A tryptophan sits in the middle of our site on the bacterial ribonuclease VapC, on a helical surface bordered by arginines and a proline-bearing loop.

Here is the target: MYLLDTNVVSETRLPQTGNRNVLSWLDSVSPASLYLSAVTEYELELGVLMKERKDGQSAARHRLWLEGVRDAFSGRILPILPETARLCASLNVPDGRPFAGALIAATALHHGLTVVTRNERNFAVPGLGVLSLFR

And here is our starting minibinder, 74 residues long: SARERAERHARSASRENRRESGSPVFDEIERLVPRLSQADAALLFVALVGGQINGEDDAAVAEQQLARVRRRLQ

Modelled complex:
């Protein structure tokens, strides 16, 4: 079972021009095996809100796309819990990591999920399974 | 609801394509959507809307997605 990094989810917005390895892999697995972090929900919502401020008319399709993503992962968007936060803190000692990536890694460790990402270096964490599709 | 959104999108695009090219792909998608799981119907909708965001050809995206839908239903 897999936890998708935000940029992997975003690739679904590019059905014709997106990375073929990412899109072919997503087609090869059951959607029921795919999870998102609440961090990814935050990142996607932030992007749509920023676009709505700049150009509300063109943002309408981005909002519809995001609603579709939420429907596709209904019941499989994992929360940030106190246990997740404590694990995340431990991953940032002695050397810090970017906060969003650390939370995604901690979520995956807590639930025993493999992280699917384009940046495997951001997830070099003991005990964490990582699948990189961009190479 | 995601199934309903996918069905509405396919019907709207089917009318537009009939005027321009007469492509039956959207009619076939509309017929198959009720057989999909909620997740697969939502992912179909995501791809169709994503194609529109990027200015991709609606019929080309729909043909790609029809092939995907058929694999899911096997």

All the structures and outcomes are computed rather than measured, so take each effect on binding as a prediction.

The binder's third helix lies across the target's Trp65 and Gly68, while the following loop and fourth helix reach the target's Pro15, Gln16 and Asp27. We compare each candidate with the baseline, the best design so far.

## Candidate 1: V49T

V49T ranks far lower than the start. The binder's Val49 rests against the target's Arg61 and Trp65; with threonine, no reliable complex emerges. The shapes are similar, so the likely cost is a hydroxyl in nonpolar surroundings.

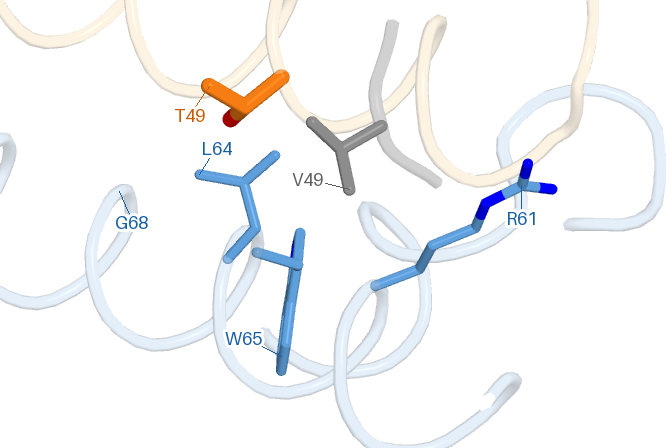
V49T beside target Arg61 and Trp65, with the old side chain gray, the new one orange and target residues blue. The close-ups each come from a single predicted structure, whose polar contacts are dashed; the description keeps to bonds found in a majority of the models.

## Candidate 2: V49A

V49A is expected to reduce affinity sharply, and the binder's placement becomes uncertain. Alanine is nonpolar, but probably too short to cover the target's Arg61 and Trp65 as valine does. We keep valine.

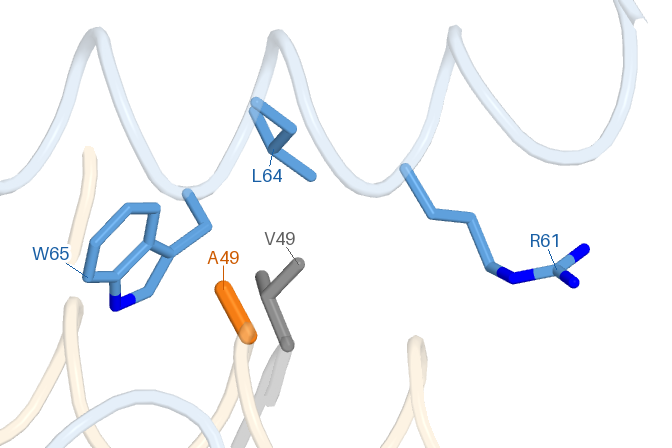
V49A beside target Arg61, Leu64 and Trp65.

## Candidate 3: E56D

E56D ranks higher and becomes the baseline. In the binder's loop, glutamate touches the target's Pro15 and Gln16 and hydrogen-bonds to Gln16 and Thr17. The shorter aspartate only leans on Gln16, and binder Arg72 loses its hydrogen bond to the target's Leu26 backbone. These losses don't explain the gain.

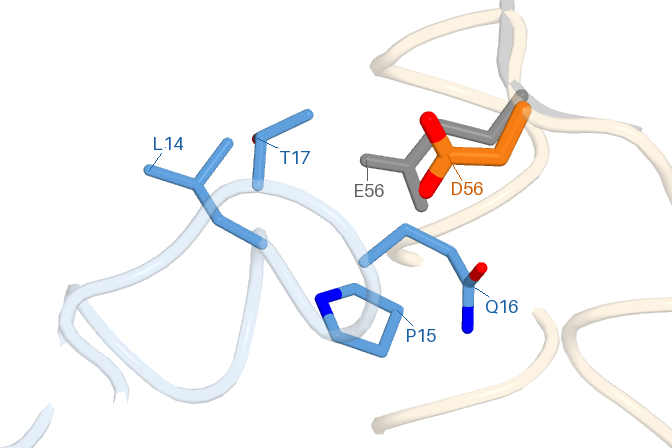
E56D beside target Pro15, Gln16 and Thr17.

## Candidate 4: A39S

With A39S, the modelled interaction gets much weaker. Ala39, early in the binder's third helix, meets the target's Pro31, whereas the serine version finds no dependable position. Perhaps its hydroxyl must shed water against a ring that offers no hydrogen bond in return.

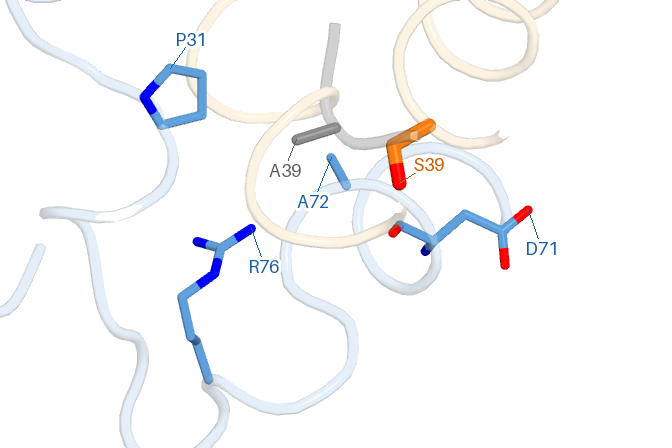
A39S, overlaid on the baseline pose, near target Pro31 and Ala72.

## Candidate 5: H9A and A13L

Together, H9A and A13L are expected to enhance affinity, and both carry forward. Neither first-helix position holds a lasting target contact, before or after, although binder Arg72 regains its bond to target Leu26. Alanine and leucine favor helices and might steady the fold, but we cannot credit either alone.

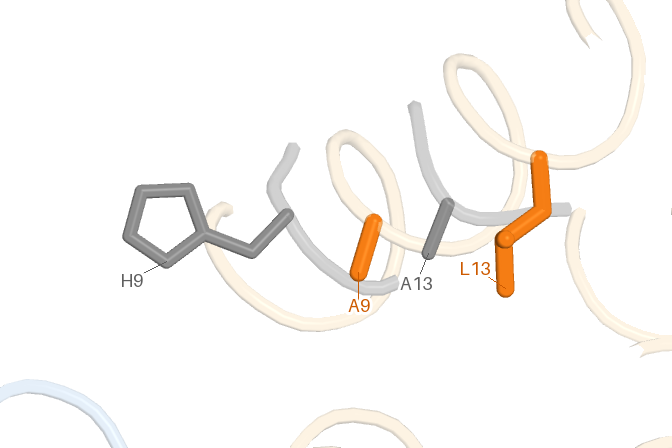
H9A and A13L, with the old binder overlaid on the new pose and no target residue nearby.

## Candidate 6: E7Q

E7Q ranks about level with the baseline, which stays. The substitution removes a negative charge from the binder's first helix, where neither glutamate nor glutamine consistently touches the target.

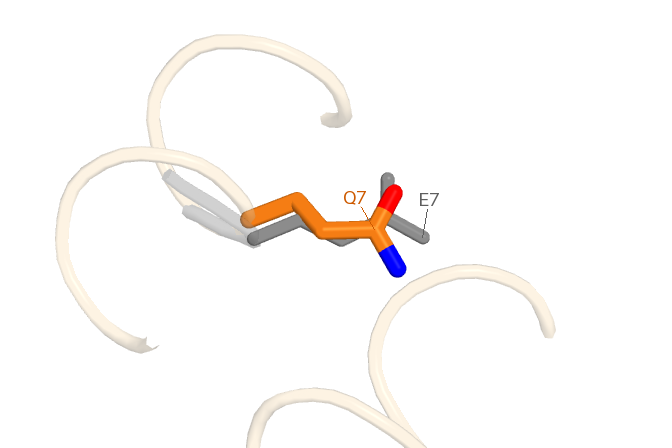
E7Q, with no target residue close enough to draw.

## Candidate 7: A42E, F45I and V49I

Combining A42E, F45I and V49I ranks far lower. In the baseline, binder Ala42 meets target Asp71 and Ala72, binder Phe45 covers target Leu64 and Gly68, and binder Val49 touches the tryptophan. The candidate has no trustworthy placement. Glutamate beside an aspartate could be repelled, though either isoleucine might also fit poorly.

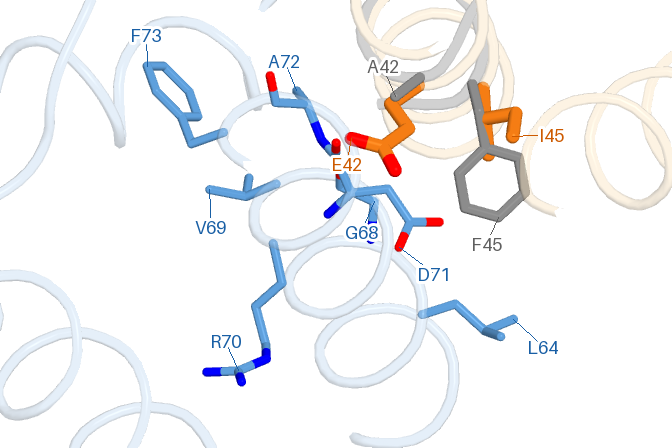
A42E and F45I, overlaid on the baseline pose, near target Leu64, Gly68 and Asp71.

## Candidate 8: I53F, N54D and Q64E

The modelled interaction gets far weaker with I53F, N54D and Q64E. The binder's Ile53 nestles among target Arg13, Arg61 and His62, while its Asn54 and Gln64 hydrogen-bond to the target backbone at Arg13 and Pro15, respectively. No convincing complex remains. The ring may be too bulky, and carboxylates cannot donate hydrogen bonds as amides do.

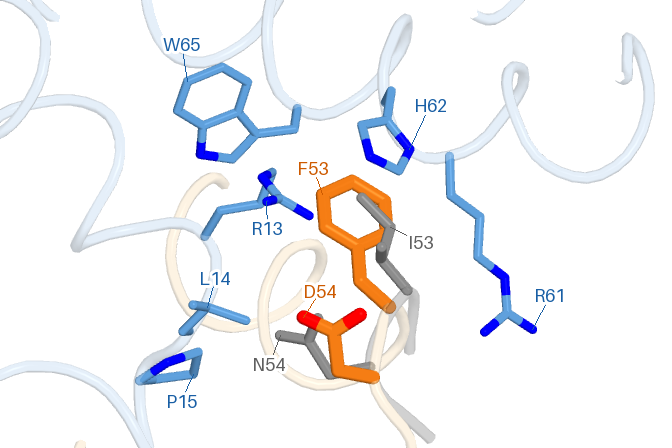
I53F and N54D near target Arg13, Arg61 and His62.

## Candidate 9: V49R and N54L

V49R with N54L is expected to reduce affinity greatly, leaving the docking unresolved. Arginine would bring a long, positive side chain to the target's Arg61, and leucine's side chain cannot replace asparagine's hydrogen bond to the target's Arg13 backbone.

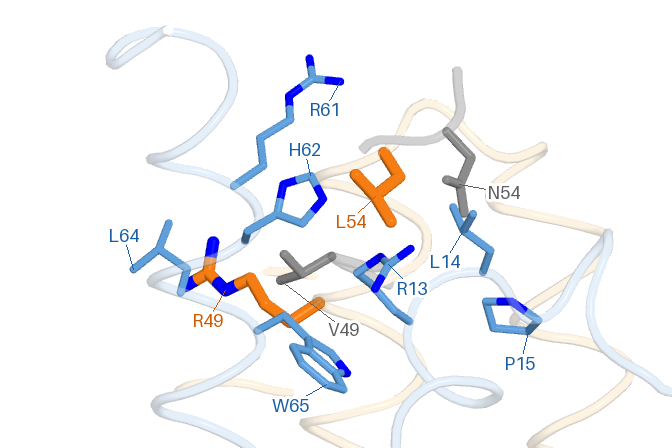
V49R and N54L near target Arg13, Arg61 and Trp65.

## Candidate 10: V49R and N54G

Pairing V49R with N54G also ranks far lower, again without a reliable complex. The shared arginine, replacing valine against target Trp65, is a natural suspect. But both candidates also remove binder Asn54, so neither isolates it.

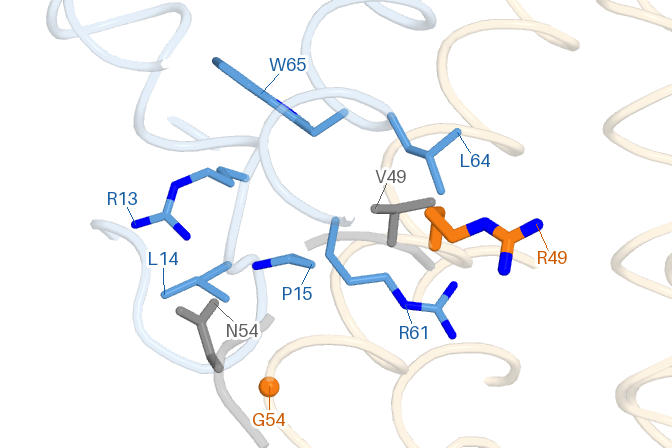
V49R and N54G near target Arg13, Arg61 and Trp65.

## Candidate 11: A42V

A42V makes the modelled interaction much weaker. Valine keeps alanine's contacts with target Asp71 and Ala72 and adds Gly68. Meanwhile, binder Leu43 leaves target Ala72, and binder Arg72 loses its bond to target Leu26. The extra bulk plausibly props the third helix away from the surface.

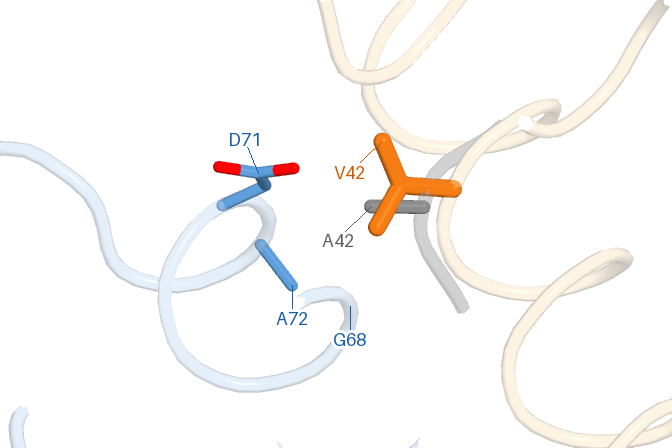
A42V beside target Gly68, Asp71 and Ala72.

## Candidate 12: A2M, N54R and A60T

A2M, N54R and A60T together rank far lower. The original residues, in order, touch target Asp71, bond to the target's Arg13 backbone and graze target Gln16. Every replacement is larger, so crowding is possible, but with no credible placement we cannot locate it.

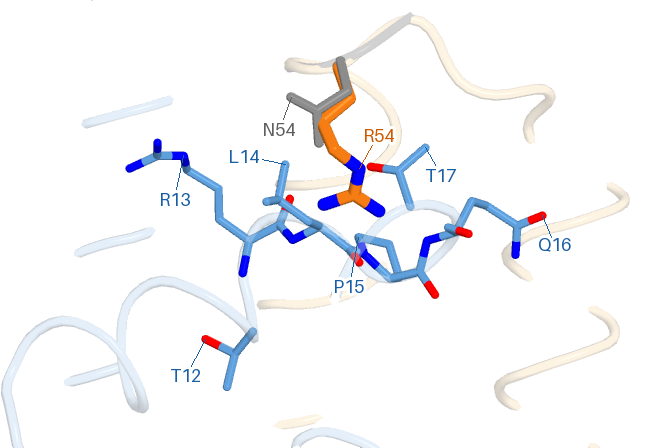
N54R, overlaid on the baseline pose, near target Arg13, Pro15 and Thr17.

## Candidate 13: V46N and V61Q

We expect V46N plus V61Q to reduce affinity steeply. Binder Val46 sits among the target's Thr12, Trp65, Gly68 and Val69, and binder Val61 lies against target Pro15 and Gln16. With amides there, the docking is uncertain, probably because polar groups replace nonpolar packing.

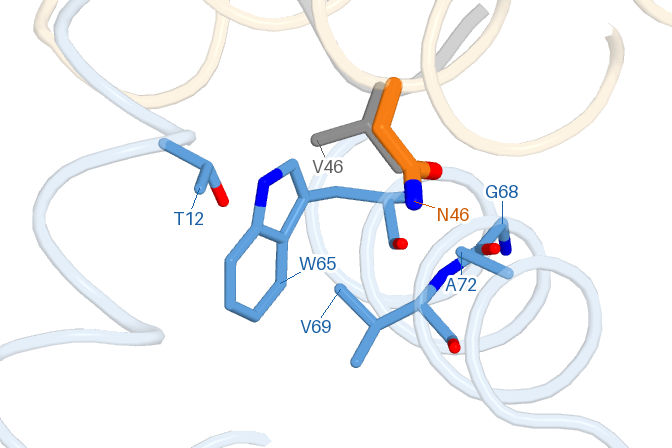
V46N, overlaid on the baseline pose, near target Thr12, Trp65 and Val69.

## Candidate 14: V49Y and I53D

With V49Y and I53D, the design ranks far lower and has no settled position. Both original side chains press against the target's Arg61. Tyrosine may overfill the space beside target Trp65, while aspartate, despite the nearby positive charges, gives up isoleucine's hydrocarbon surface.

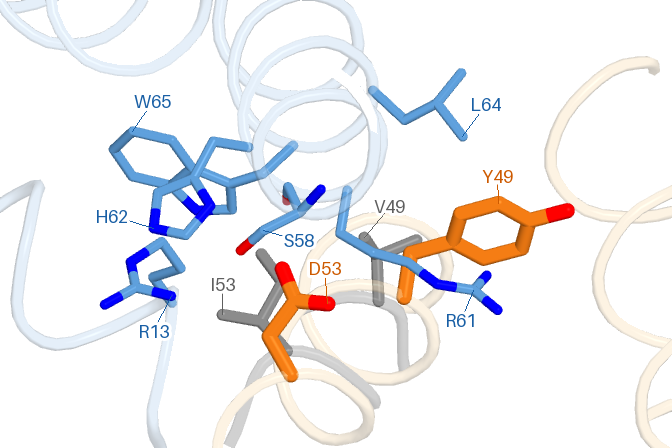
V49Y and I53D near target Arg13, Arg61 and Trp65.

## Candidate 15: A47M, G50A and Q52R

The modelled interaction gets much weaker with A47M, G50A and Q52R. Methionine now presses on target Thr12 and Pro15, and alanine on target Arg13 and Pro15, which their predecessors only brush. However, binder Val46 loses target Thr12, binder Ile53 loses target Arg13, and the new arginine puts like charge beside target Arg61. Crowding, repulsion or both may outweigh the added packing.

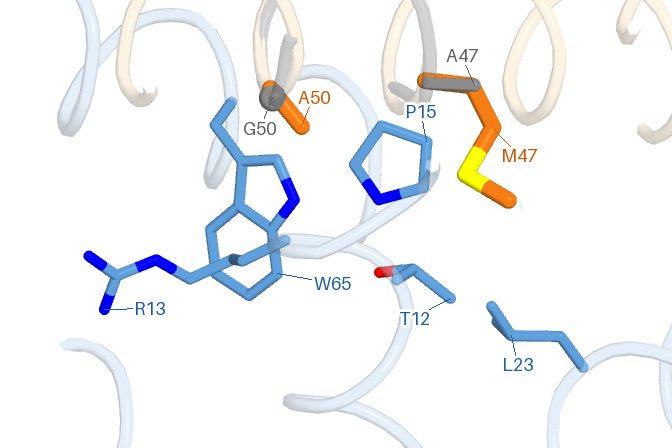
G50A and A47M near target Thr12, Arg13 and Pro15.

## Candidate 16: S1D, E7Q and N17L

S1D, E7Q and N17L rank higher together, giving us a new baseline. These positions, at the binder's tip and in its first helix, make no persistent target contact in either version. Elsewhere, binder Gln64 loses its packing against target Pro15, and binder Arg72 its backbone bonds to target Leu26 and Asp27. The contacts leave the gain unexplained. E7Q alone is neutral, which suggests a role for the others or the combination.

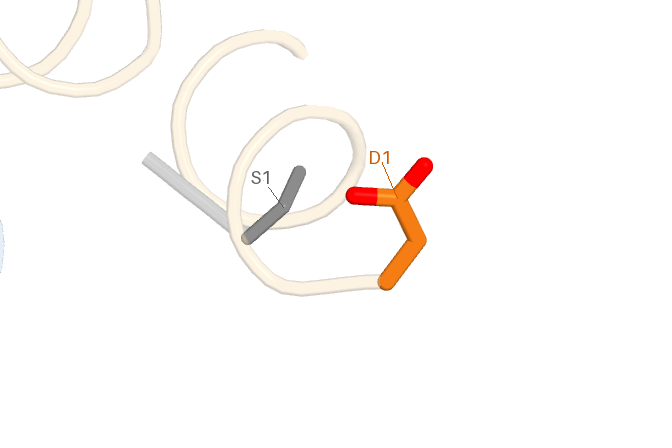
S1D, with the old binder overlaid on the new pose and no target residue nearby.

## Candidate 17: V46H

V46H is expected to reduce affinity severely, and yields no dependable complex. Histidine's larger, polar ring probably cannot occupy valine's niche among the target's Thr12, Trp65, Gly68 and Val69.

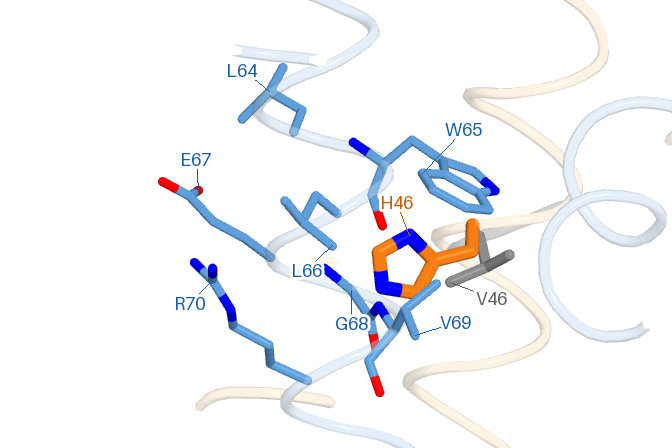
V46H, overlaid on the baseline pose, near target Trp65, Gly68 and Val69.

## Candidate 18: V46A, N54S and D56E

V46A, N54S and D56E together rank far lower. Of valine's target partners, alanine keeps only Gly68. Binder Asn54, which in this baseline hydrogen-bonds to target Thr17, becomes a serine that merely skims target Arg13 and Leu14. Glutamate recovers its original loop bonds, and binder Val49 and Ile53 gain target Leu64 and Trp65, respectively, while binder Arg72 leaves target Pro31. An underfilled niche at binder position 46 is one plausible cause.

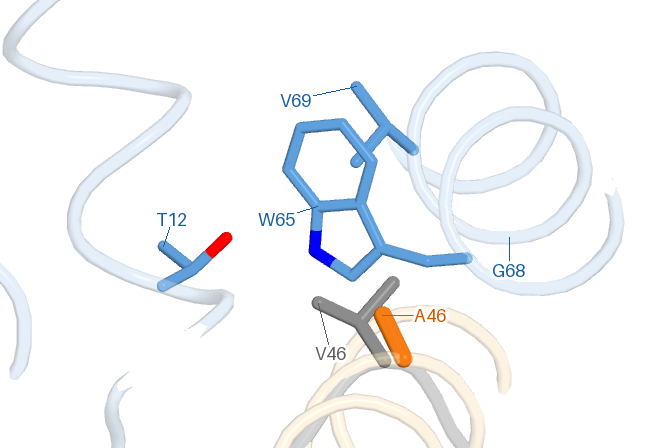
V46A beside target Thr12, Trp65, Gly68 and Val69.

## Candidate 19: G50D, I53A and N54V

With G50D, I53A and N54V, the modelled interaction gets far weaker and the placement is unreliable. Aspartate adds bulk and charge where glycine grazes target Arg13, Pro15 and Trp65. Alanine would shrink the packing against the target's arginines, and valine's side chain cannot bond to target Thr17. Any of these could contribute.

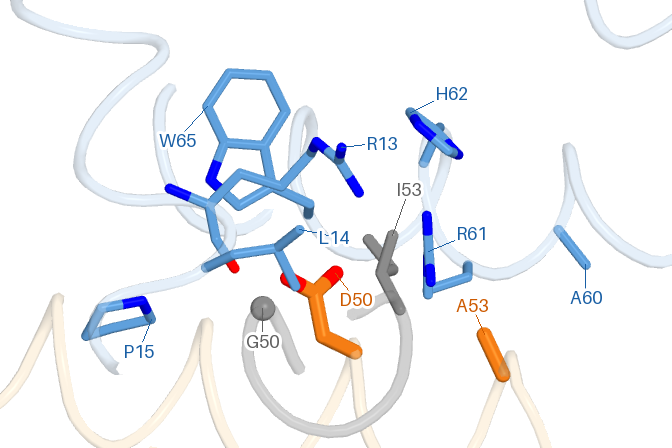
G50D and I53A near target Arg13, Pro15, Arg61 and Trp65.

## The resulting design

The best design is candidate 16, which carries S1D, E7Q, H9A, A13L, N17L and E56D and ranks far higher than the start, with a confidently predicted interface.

Here is its sequence: DARERAQRAARSLSRELRRESGSPVFDEIERLVPRLSQADAALLFVALVGGQINGDDDAAVAEQQLARVRRRLQ

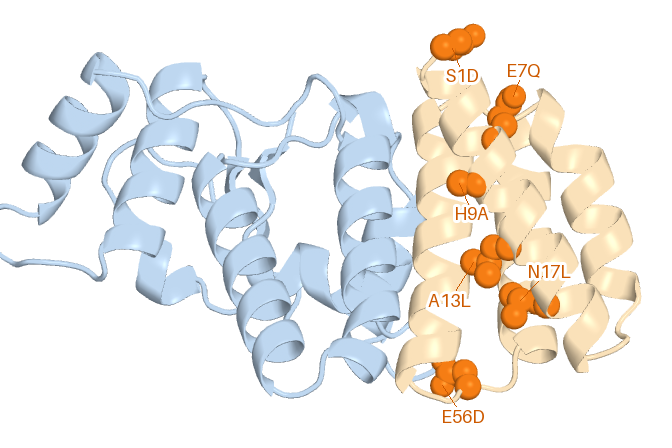
The whole final complex, with the target pale blue, the binder pale orange and side chains that differ from the start as orange spheres.

So what does this target want? The predictions favor a closely fitted, nonpolar face on the binder's third helix, with Val46 and Val49 against the target's Trp65. Every candidate replacing either valine ranks far lower. They also favor alanine at binder positions 39 and 42, facing target Pro31 and Ala72.

The binder's aromatic Phe45, tiny Gly50 and aliphatic Ile53 and Val61 look worth keeping, as do its hydrogen-bonding Asn54 and Gln64, though these change only in combinations. At the rim, the predictions prefer aspartate to glutamate at binder position 56. Binder Arg68 retains a salt bridge to target Asp27, but is never varied.

The predicted gains come from the binder's loop and from positions away from the interface. On the central face, the predictions favor keeping the fit: avoid polar groups, extra bulk and trimmed valines, and be wary of positive charge beside the target's Arg61.